Substitutions in a nanobody against a peptidylprolyl isomerase

The target is a peptidylprolyl isomerase: IGFEEDTIAKNRTGTQPTATSNVTVAYKGYFTNGTTFDQSDSAGISFGLNQVIKGWTEGIPHFKTGGSGILLVPSHLGYGNNAMGPIPGGSALIFDVKLISVN

The starting nanobody, numbered sequentially along its chain, is: QVQLQESGGGLVQSGGSLRLSCAASRNDIGFLAAGWYRQAPGNQRELVASIIGFHSTYYVDSVKGRFTISRDIAENTVYLQMNSLNPEDTAVYYCKGLFWEDDELVTYWGKGTQVTVSS

Computed backbone of the complex, before any changes:
């Protein structure tokens, strides 16, 4: 899994989630050509990190509350070869993410 | 192992509505993606609607505008709201779910629920 954390924020005192934490994340998901396939509102969406693609389960715990960054998710840590919607099988995915809270 | 249980099927008159549910047997792993499929007698099972992640939905043309796929993350359940039903919608409806289980992407199917639309 590839990720890039924005290190501009200096007072990073927030809670760091674990792989089973419930979190609120704002995100934009897009393909390598820049086409967006999904995104949240700025308020984000809440879920358990055990209920998402493995790229998020492993990637999001690198952030603390208030942190943001980019996750580069190869297909085997995303949806694999499963083409059940707008995401073709074998797609690498890019997510701009912000960890709003650890709930 | 995850077991998927469909419910909400039945007999309905043309123009009516049904809401199908697909519940996963575990709450410790969630749907990464889900799809509703249907199979009428003598036909192949065909995709009807799918949801990937939280907001990425897809519908085949024959149901677009009438059916809505949605999910409840906390209840680990996927729904298919079917409105303006017609006899051509008669089929067994199956839920398919994608999960991350034991370091692998694994799909499971439900057992199916019958939807019958009378004229």
């Amino acid at each position: 899994i590839g990720f890039e954390e924005d290190t501009i924020a200096k007072n990073r005192t927030g809670t760091q989630p674990t792989a089973t934490s419930n979190v609120t994340v704002a995100y934009k998901g897009y393909f390598t050509n820049g086409t967006t396939f999904d995104q949240s509102d700025s308020a984000g969406i809440s879920f358990g990190l055990n209920q998402v693609i493995k790229g998020w389960t492993e990637g999001i715990p690198h952030f603390k509350t208030g942190g943001s960054g980019i996750l580069l998710v190869p297909s085997h840590l995303g949806y694999g070869n499963n083409a059940m919607g707008p995401i073709p099988g074998g797609s690498a995915l890019i997510f701009d993410v912000k960890l709003i809270s650890v709930n | 192992q995850v077991q998927l249980q469909e419910s909400g099927g039945g007999l309905v008159q043309s123009g009516g509505s049904l809401r199908l549910s697909c519940a996963a047997s575990r709450n410790d792993i969630g749907f990464l993606a889900a799809g509703w499929y249907r199979q009428a007698p003598g036909n192949q099972r065909e995709l009807v609607a799918s949801i990937i992640g939280f907001h990425s939905t897809y519908y085949v043309d024959s149901v677009k505008g009438r059916f809505t796929i949605s999910r409840d993350i906390a209840e680990n359940t996927v729904y298919l709201q079917m409105n303006s039903l017609n006899p051509e919608d008669t089929a067994v409806y199956y839920c398919k779910g994608l999960f991350w289980e034991d370091d692998e992407l694994v799909t499971y199917w439900g057992k199916g629920t019958q939807v019958t639309v009378s004229s």

Every structure and every effect on binding described here is computed, not measured.

1. The first round makes F54L in the binder's CDR2, where the phenylalanine nestles among target residues Y27, I45, F47 and V52. Against the starting design, the prediction comes out worse. The variant cannot be placed reliably on the target, so there are no new contacts to inspect. Leucine is still hydrophobic, but it probably fills this pocket less well than a broad, flat ring. F54 stays.

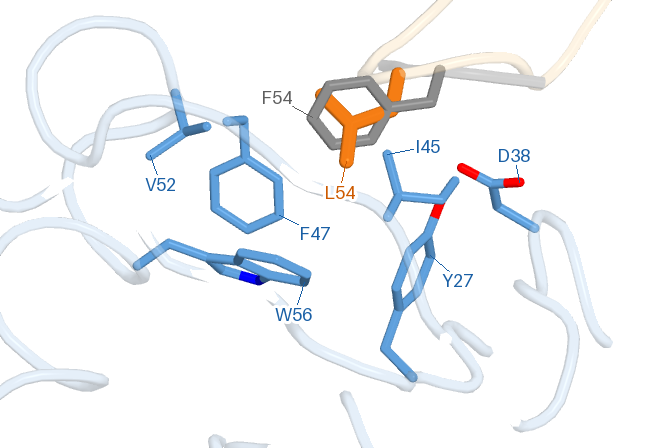
Binder substitution F54L, with the old side chain in gray, the new one in orange, and target residues including Y27, I45, F47 and V52 in blue. Dashes in these pictures mark polar contacts in a single prediction; the text counts only contacts that most of the models share.

2. This round combines L32F in CDR1, S56Y in CDR2 and L98Q in CDR3. L32 touches target V52, I53 and Y79, S56 hydrogen-bonds to the backbone of target F37, and L98 lies against target Y79 and N82. The variant shows greatly reduced predicted binding and is dropped. No dependable pose emerges. Crowding by the new rings or added polarity at 98 could be responsible, but these effects cannot be separated.

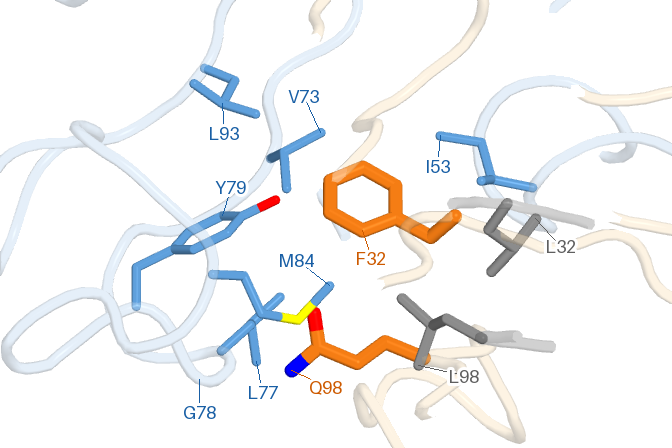
L32F and L98Q, with target residues including I53, Y79 and M84.

3. S50D and F54V both alter CDR2. S50 rests on target M84 and hydrogen-bonds to its backbone, while F54 occupies the pocket beside target Y27. Predicted binding strength seems lower than for the starting design, so neither is kept. The binding geometry is uncertain. Valine may underfill the pocket, and aspartate may bring a charge to a poorly hydrated spot.

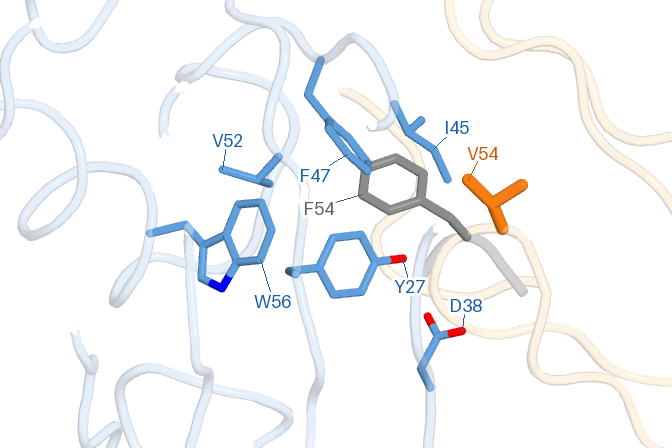
F54V, with target residues including Y27, I45 and F47.

4. G35M adds a long side chain in CDR1, where glycine only grazes target M84. The substitution appears detrimental to predicted binding and is set aside. The new methionine does reach M84, and the binder's S56 gains a backbone hydrogen bond to target D38. However, binder S50 and K96 lose their packing against M84, and framework residue I73 leaves target F47. The added bulk seems to displace existing contacts.

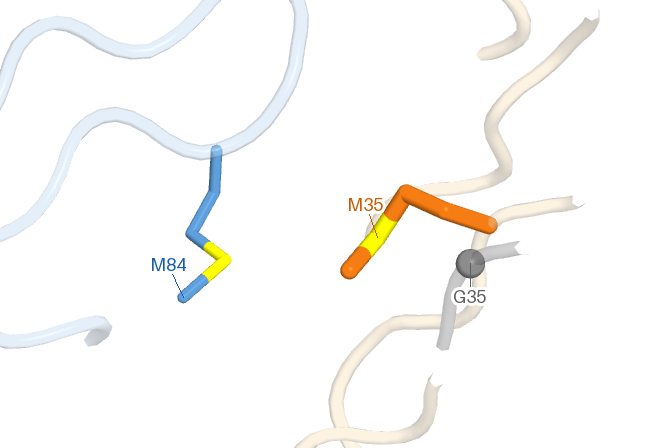
G35M, with target residue M84.

5. Next come L32F, S50N and L105P. L32 meets target V52, I53 and Y79, S50 holds target M84, and L105 in CDR3 leans on Y79. The effect on predicted binding is strongly negative, and the starting design stands. No reliable complex is modelled. Proline could distort CDR3, or the larger residues could crowd their neighbours. L32F also featured in round 2, which makes it suspect without isolating it.

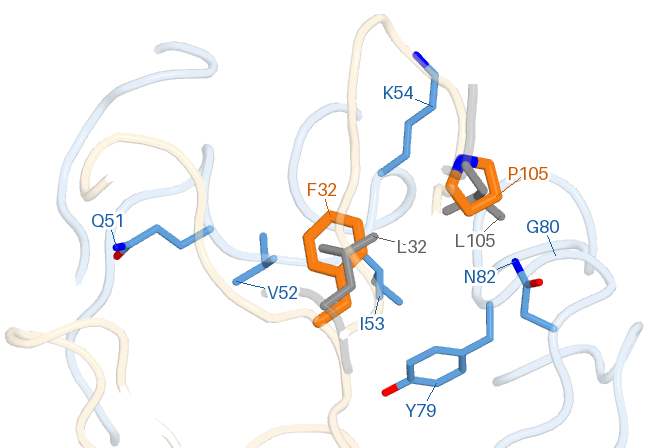
L32F and L105P, with target residues including V52, I53 and Y79.

6. I52A shortens a CDR2 side chain that touches target Y79, M84, G85 and I87. Against the starting design, the prediction is far better, making this the best design so far. Alanine still reaches Y79, M84 and I87. Binder A33 now meets Y79 and M84, and binder H55 gains a hydrogen bond to target D38, although binder S50, I73 and K96 give up some packing. Isoleucine was probably too bulky to let the neighbouring residues settle against the target.

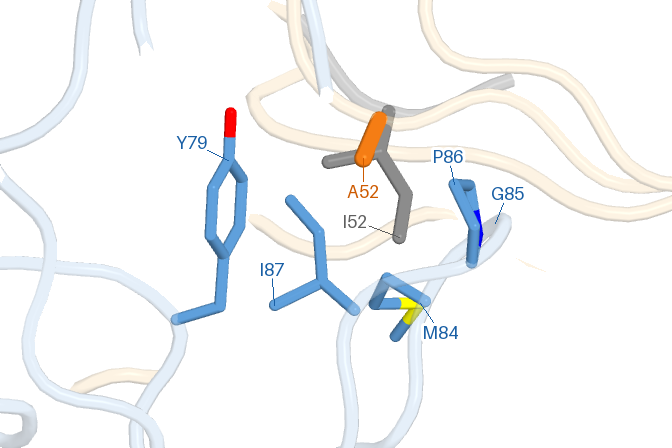
I52A, with target residues including Y79, M84 and I87.

7. With I52A carried forward, L98P replaces a CDR3 leucine that now contacts target Y79, N82 and M84. The variant shows sharply reduced predicted binding and is discarded. Proline retains only M84. Binder L32 loses target I53 and binder L105 loses Y79, while binder D103 gains a salt bridge to target K54. Proline's short reach and constrained backbone probably loosen the hydrophobic cluster around Y79.

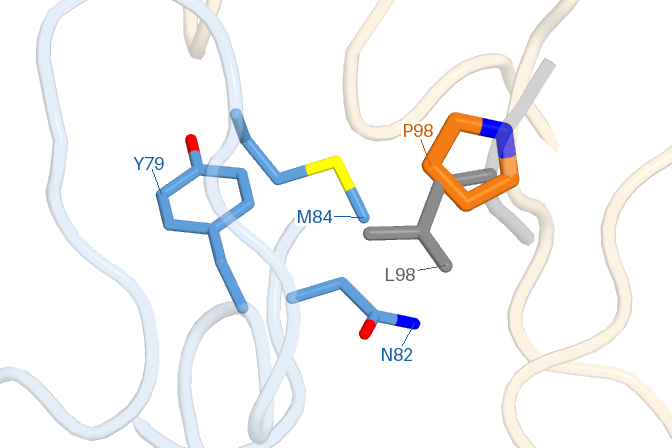
L98P, with target residues Y79, N82 and M84.

8. This round makes A33L in CDR1, H55Y in CDR2 and W100N in CDR3. A33 touches target Y79 and M84, H55 hydrogen-bonds to target D38 and Q39 and touches I45, and W100 lies along target K54. Predicted binding strength seems higher than for the best design so far, and all three are kept. L33 holds the same partners, and N100 only brushes K54. Y55 keeps the backbone bond to D38 and trades the side-chain bonds for packing across target Q39, S40 and I45. Binder S50 and I73 regain packing, while binder A52 loses Y79 and M84. Fuller surface coverage may explain the gain, but no single substitution can be credited.

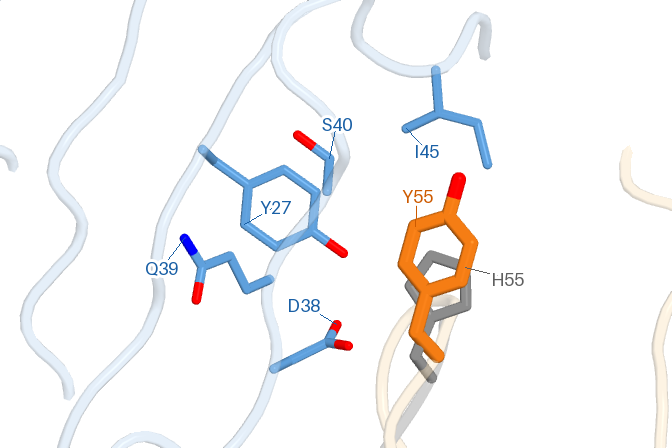
H55Y, with target residues including D38, Q39, S40 and I45.

9. L98H puts a polar ring in place of the leucine lying against target Y79 and N82. It appears highly detrimental to predicted binding, so leucine stays. Histidine keeps N82 but loses Y79. New backbone hydrogen bonds, from binder N27 to target Q51 and binder G53 to Y79, evidently do not compensate. As with proline, the likely cost is lost nonpolar contact with the tyrosine ring.

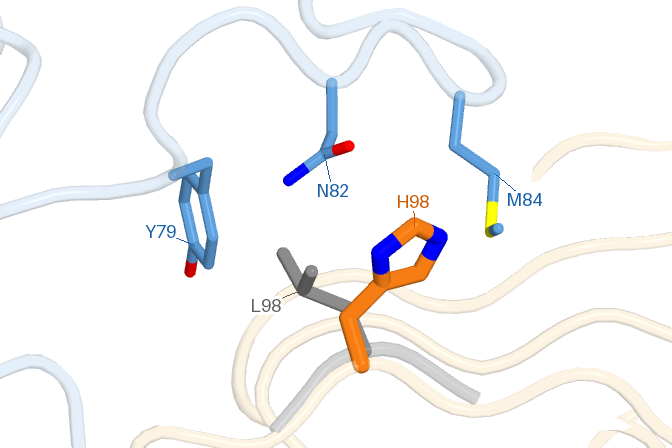
L98H, with target residues Y79, N82 and M84.

10. L32V and L98I change two leucines that share target Y79, with L32 also touching target V52 and I53, and L98 target N82. The effect on predicted binding is strongly negative, and both are dropped. V32 keeps its partners, whereas I98 loses Y79. Binder G53 again bonds to Y79, and binder D103 rests against target K54. Isoleucine branches nearer the backbone than leucine, so shape may matter as much as hydrophobicity at 98, though valine at 32 could share the blame.

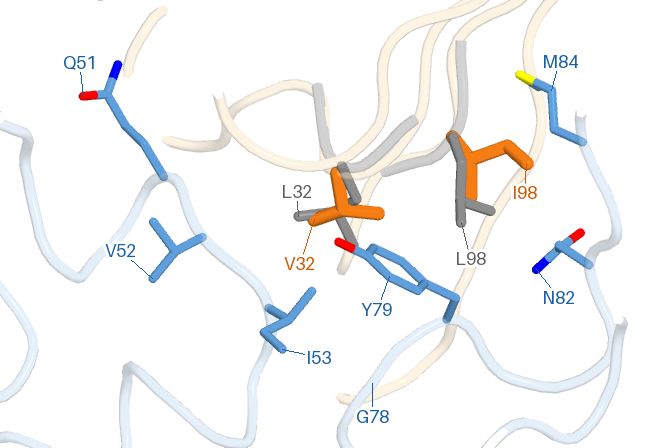
L32V and L98I, with target residues including V52, I53, Y79 and N82.

11. F54Q and S56I return to CDR2. F54 sits against target Y27, I45 and F47, S56 bonds to the backbone of target F37, and both use their own backbones to bond to target D38. Against the best design so far, the prediction is far worse, and neither is kept. The variant finds no trustworthy pose. Glutamine plausibly suits the hydrophobic pocket poorly, and a branched residue at 56 may crowd D38.

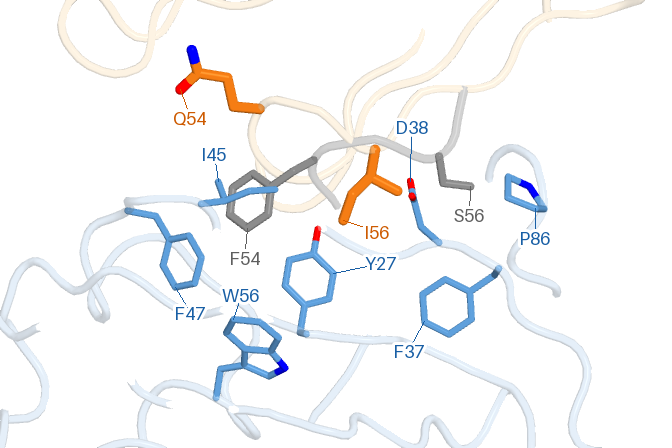
F54Q and S56I, with target residues including Y27, F37, D38 and F47.

12. G30R, F54I and D103S come together. G30 in CDR1 skims target N50 and Q51, F54 fills its pocket, and D103 pairs with the charge of target K54. The variant shows much weaker predicted binding and is discarded. R30 touches and hydrogen-bonds to Q51, but I54 loses target Y27 and D38, and the salt bridge disappears. Binder D28, A52 and I73 also lose contacts. These scattered losses probably outweigh the gain at Q51.

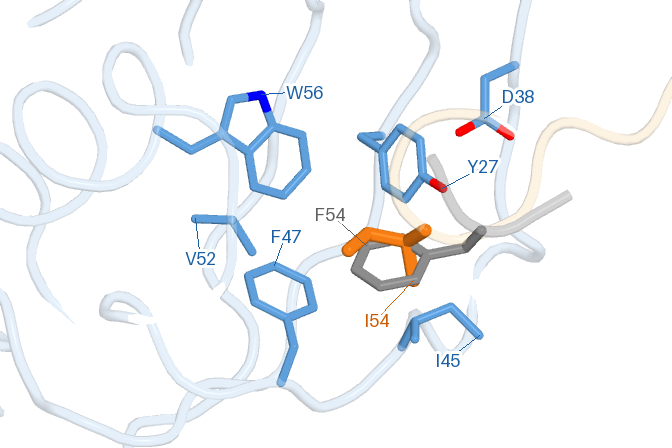
F54I, with target residues including Y27, D38, I45 and F47.

13. This round makes F54Y, S56F and L105Y, at positions facing the target's Y27 pocket, F37 and D38, and Y79, respectively. Predicted binding strength seems far lower than for the best design so far, which stands. The modelled placement is too uncertain to reveal contacts. Each substitution adds bulk, so crowding is plausible, but this round cannot tell whether tyrosine alone would be tolerated at 54.

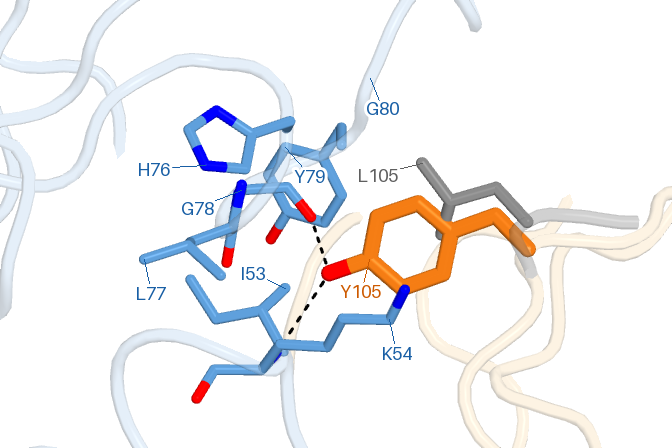
L105Y, with target residues including I53, K54 and Y79.

14. S56G is paired with V106I. S56 touches target D38 and hydrogen-bonds to both it and target F37, while V106 in CDR3 has no lasting target contact. The pair appears beneficial to predicted binding and is carried forward. G56 keeps only the backbone bond to D38, I106 makes no steady contact either, and binder I73 loses its backbone bond to target Q51. The contacts do not explain the gain. Glycine may relax the loop, or isoleucine may support CDR3 from within.

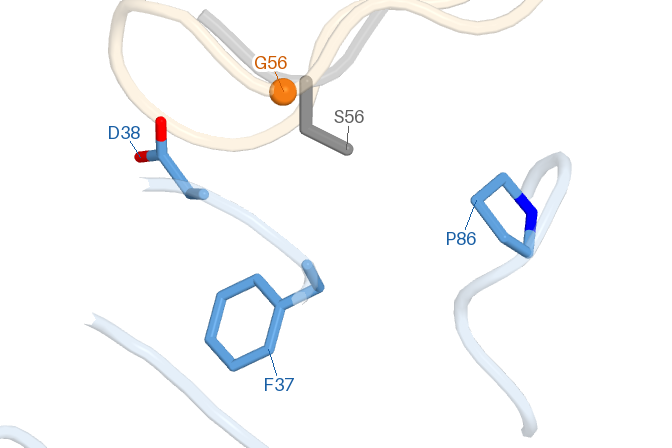
S56G, with target residues F37, D38 and P86.

15. G30L and F54L replace the glycine near target N50 and Q51 and the ring among target Y27, I45, F47 and V52. The effect on predicted binding is strongly negative, so neither is kept. L30 reaches Q51 and binder L33 reaches target I87, but L54 retains only I45. Binder D28 and Y55 lose backbone hydrogen bonds, and binder A52 loses I87. Together with round 1, this suggests that leucine underfills the pocket, though G30L may add to the damage.

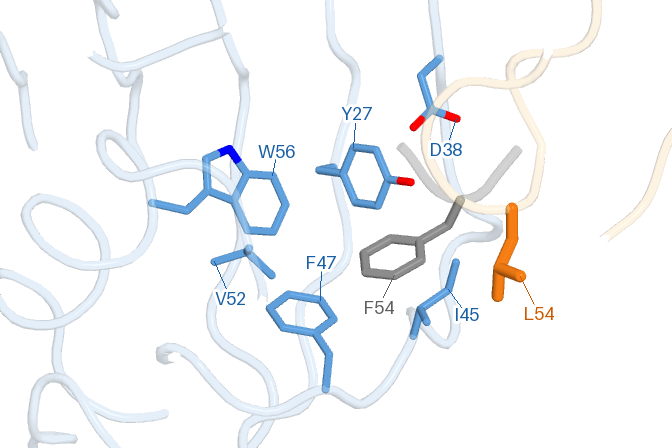
F54L, with target residues including Y27, I45, F47 and V52.

16. G56K puts a long, charged side chain on the residue whose backbone bonds to target D38. Against the best design so far, the prediction is far worse, and glycine stays. K56 keeps that bond and adds packing against target F37 and D38, while binder Y55 gains target Y27, so the contacts do not account for the drop. No salt bridge to D38 appears, and lysine may strain the loop or partly bury an unpaired charge.

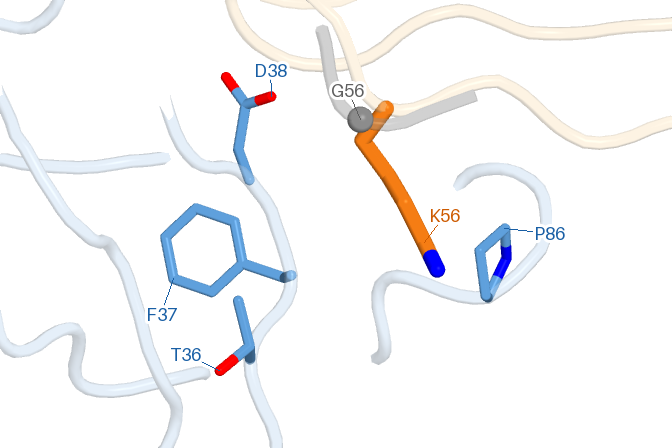
G56K, with target residues T36, F37, D38 and P86.

The best design overall carries A33L, I52A, H55Y, S56G, W100N and V106I. Its interface is confidently modelled, and it is predicted to bind far better than the start.

Its sequence is: QVQLQESGGGLVQSGGSLRLSCAASRNDIGFLLAGWYRQAPGNQRELVASIAGFYGTYYVDSVKGRFTISRDIAENTVYLQMNSLNPEDTAVYYCKGLFNEDDELITYWGKGTQVTVSS

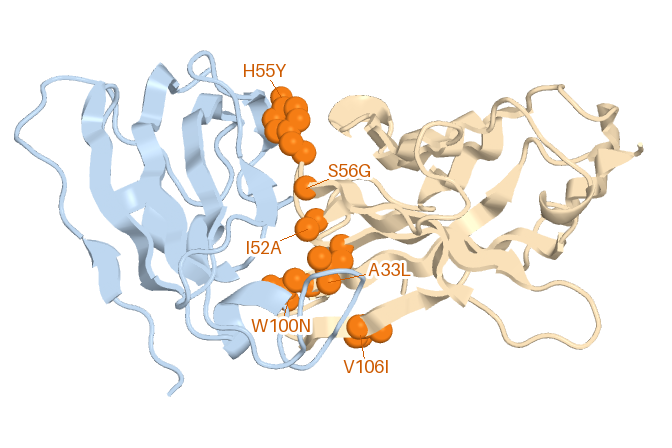
The whole final complex, with the target in pale blue, the binder in pale orange, and side chains that differ from the start as orange spheres.

Against this target, the predictions favor a binder that fits two hydrophobic patches closely. The pocket formed by target Y27, I45, F47 and V52 prefers phenylalanine at binder position 54, although only leucine was tested alone as an alternative. The patch around target Y79 and M84 prefers leucine at binder position 98, accompanied by leucines at 32, 33 and 105. Beside it, small residues fare better: alanine over isoleucine at 52, and glycine over methionine at 35.

Around these patches, the favored design bonds its backbone at 54 to 56 to target D38, covers target I45 with its Y55 and I73, and pairs its D103 with target K54. The predictions argue against shrinking the ring at 54, losing the contact between position 98 and target Y79, and placing a large side chain at 56, even one that adds contacts.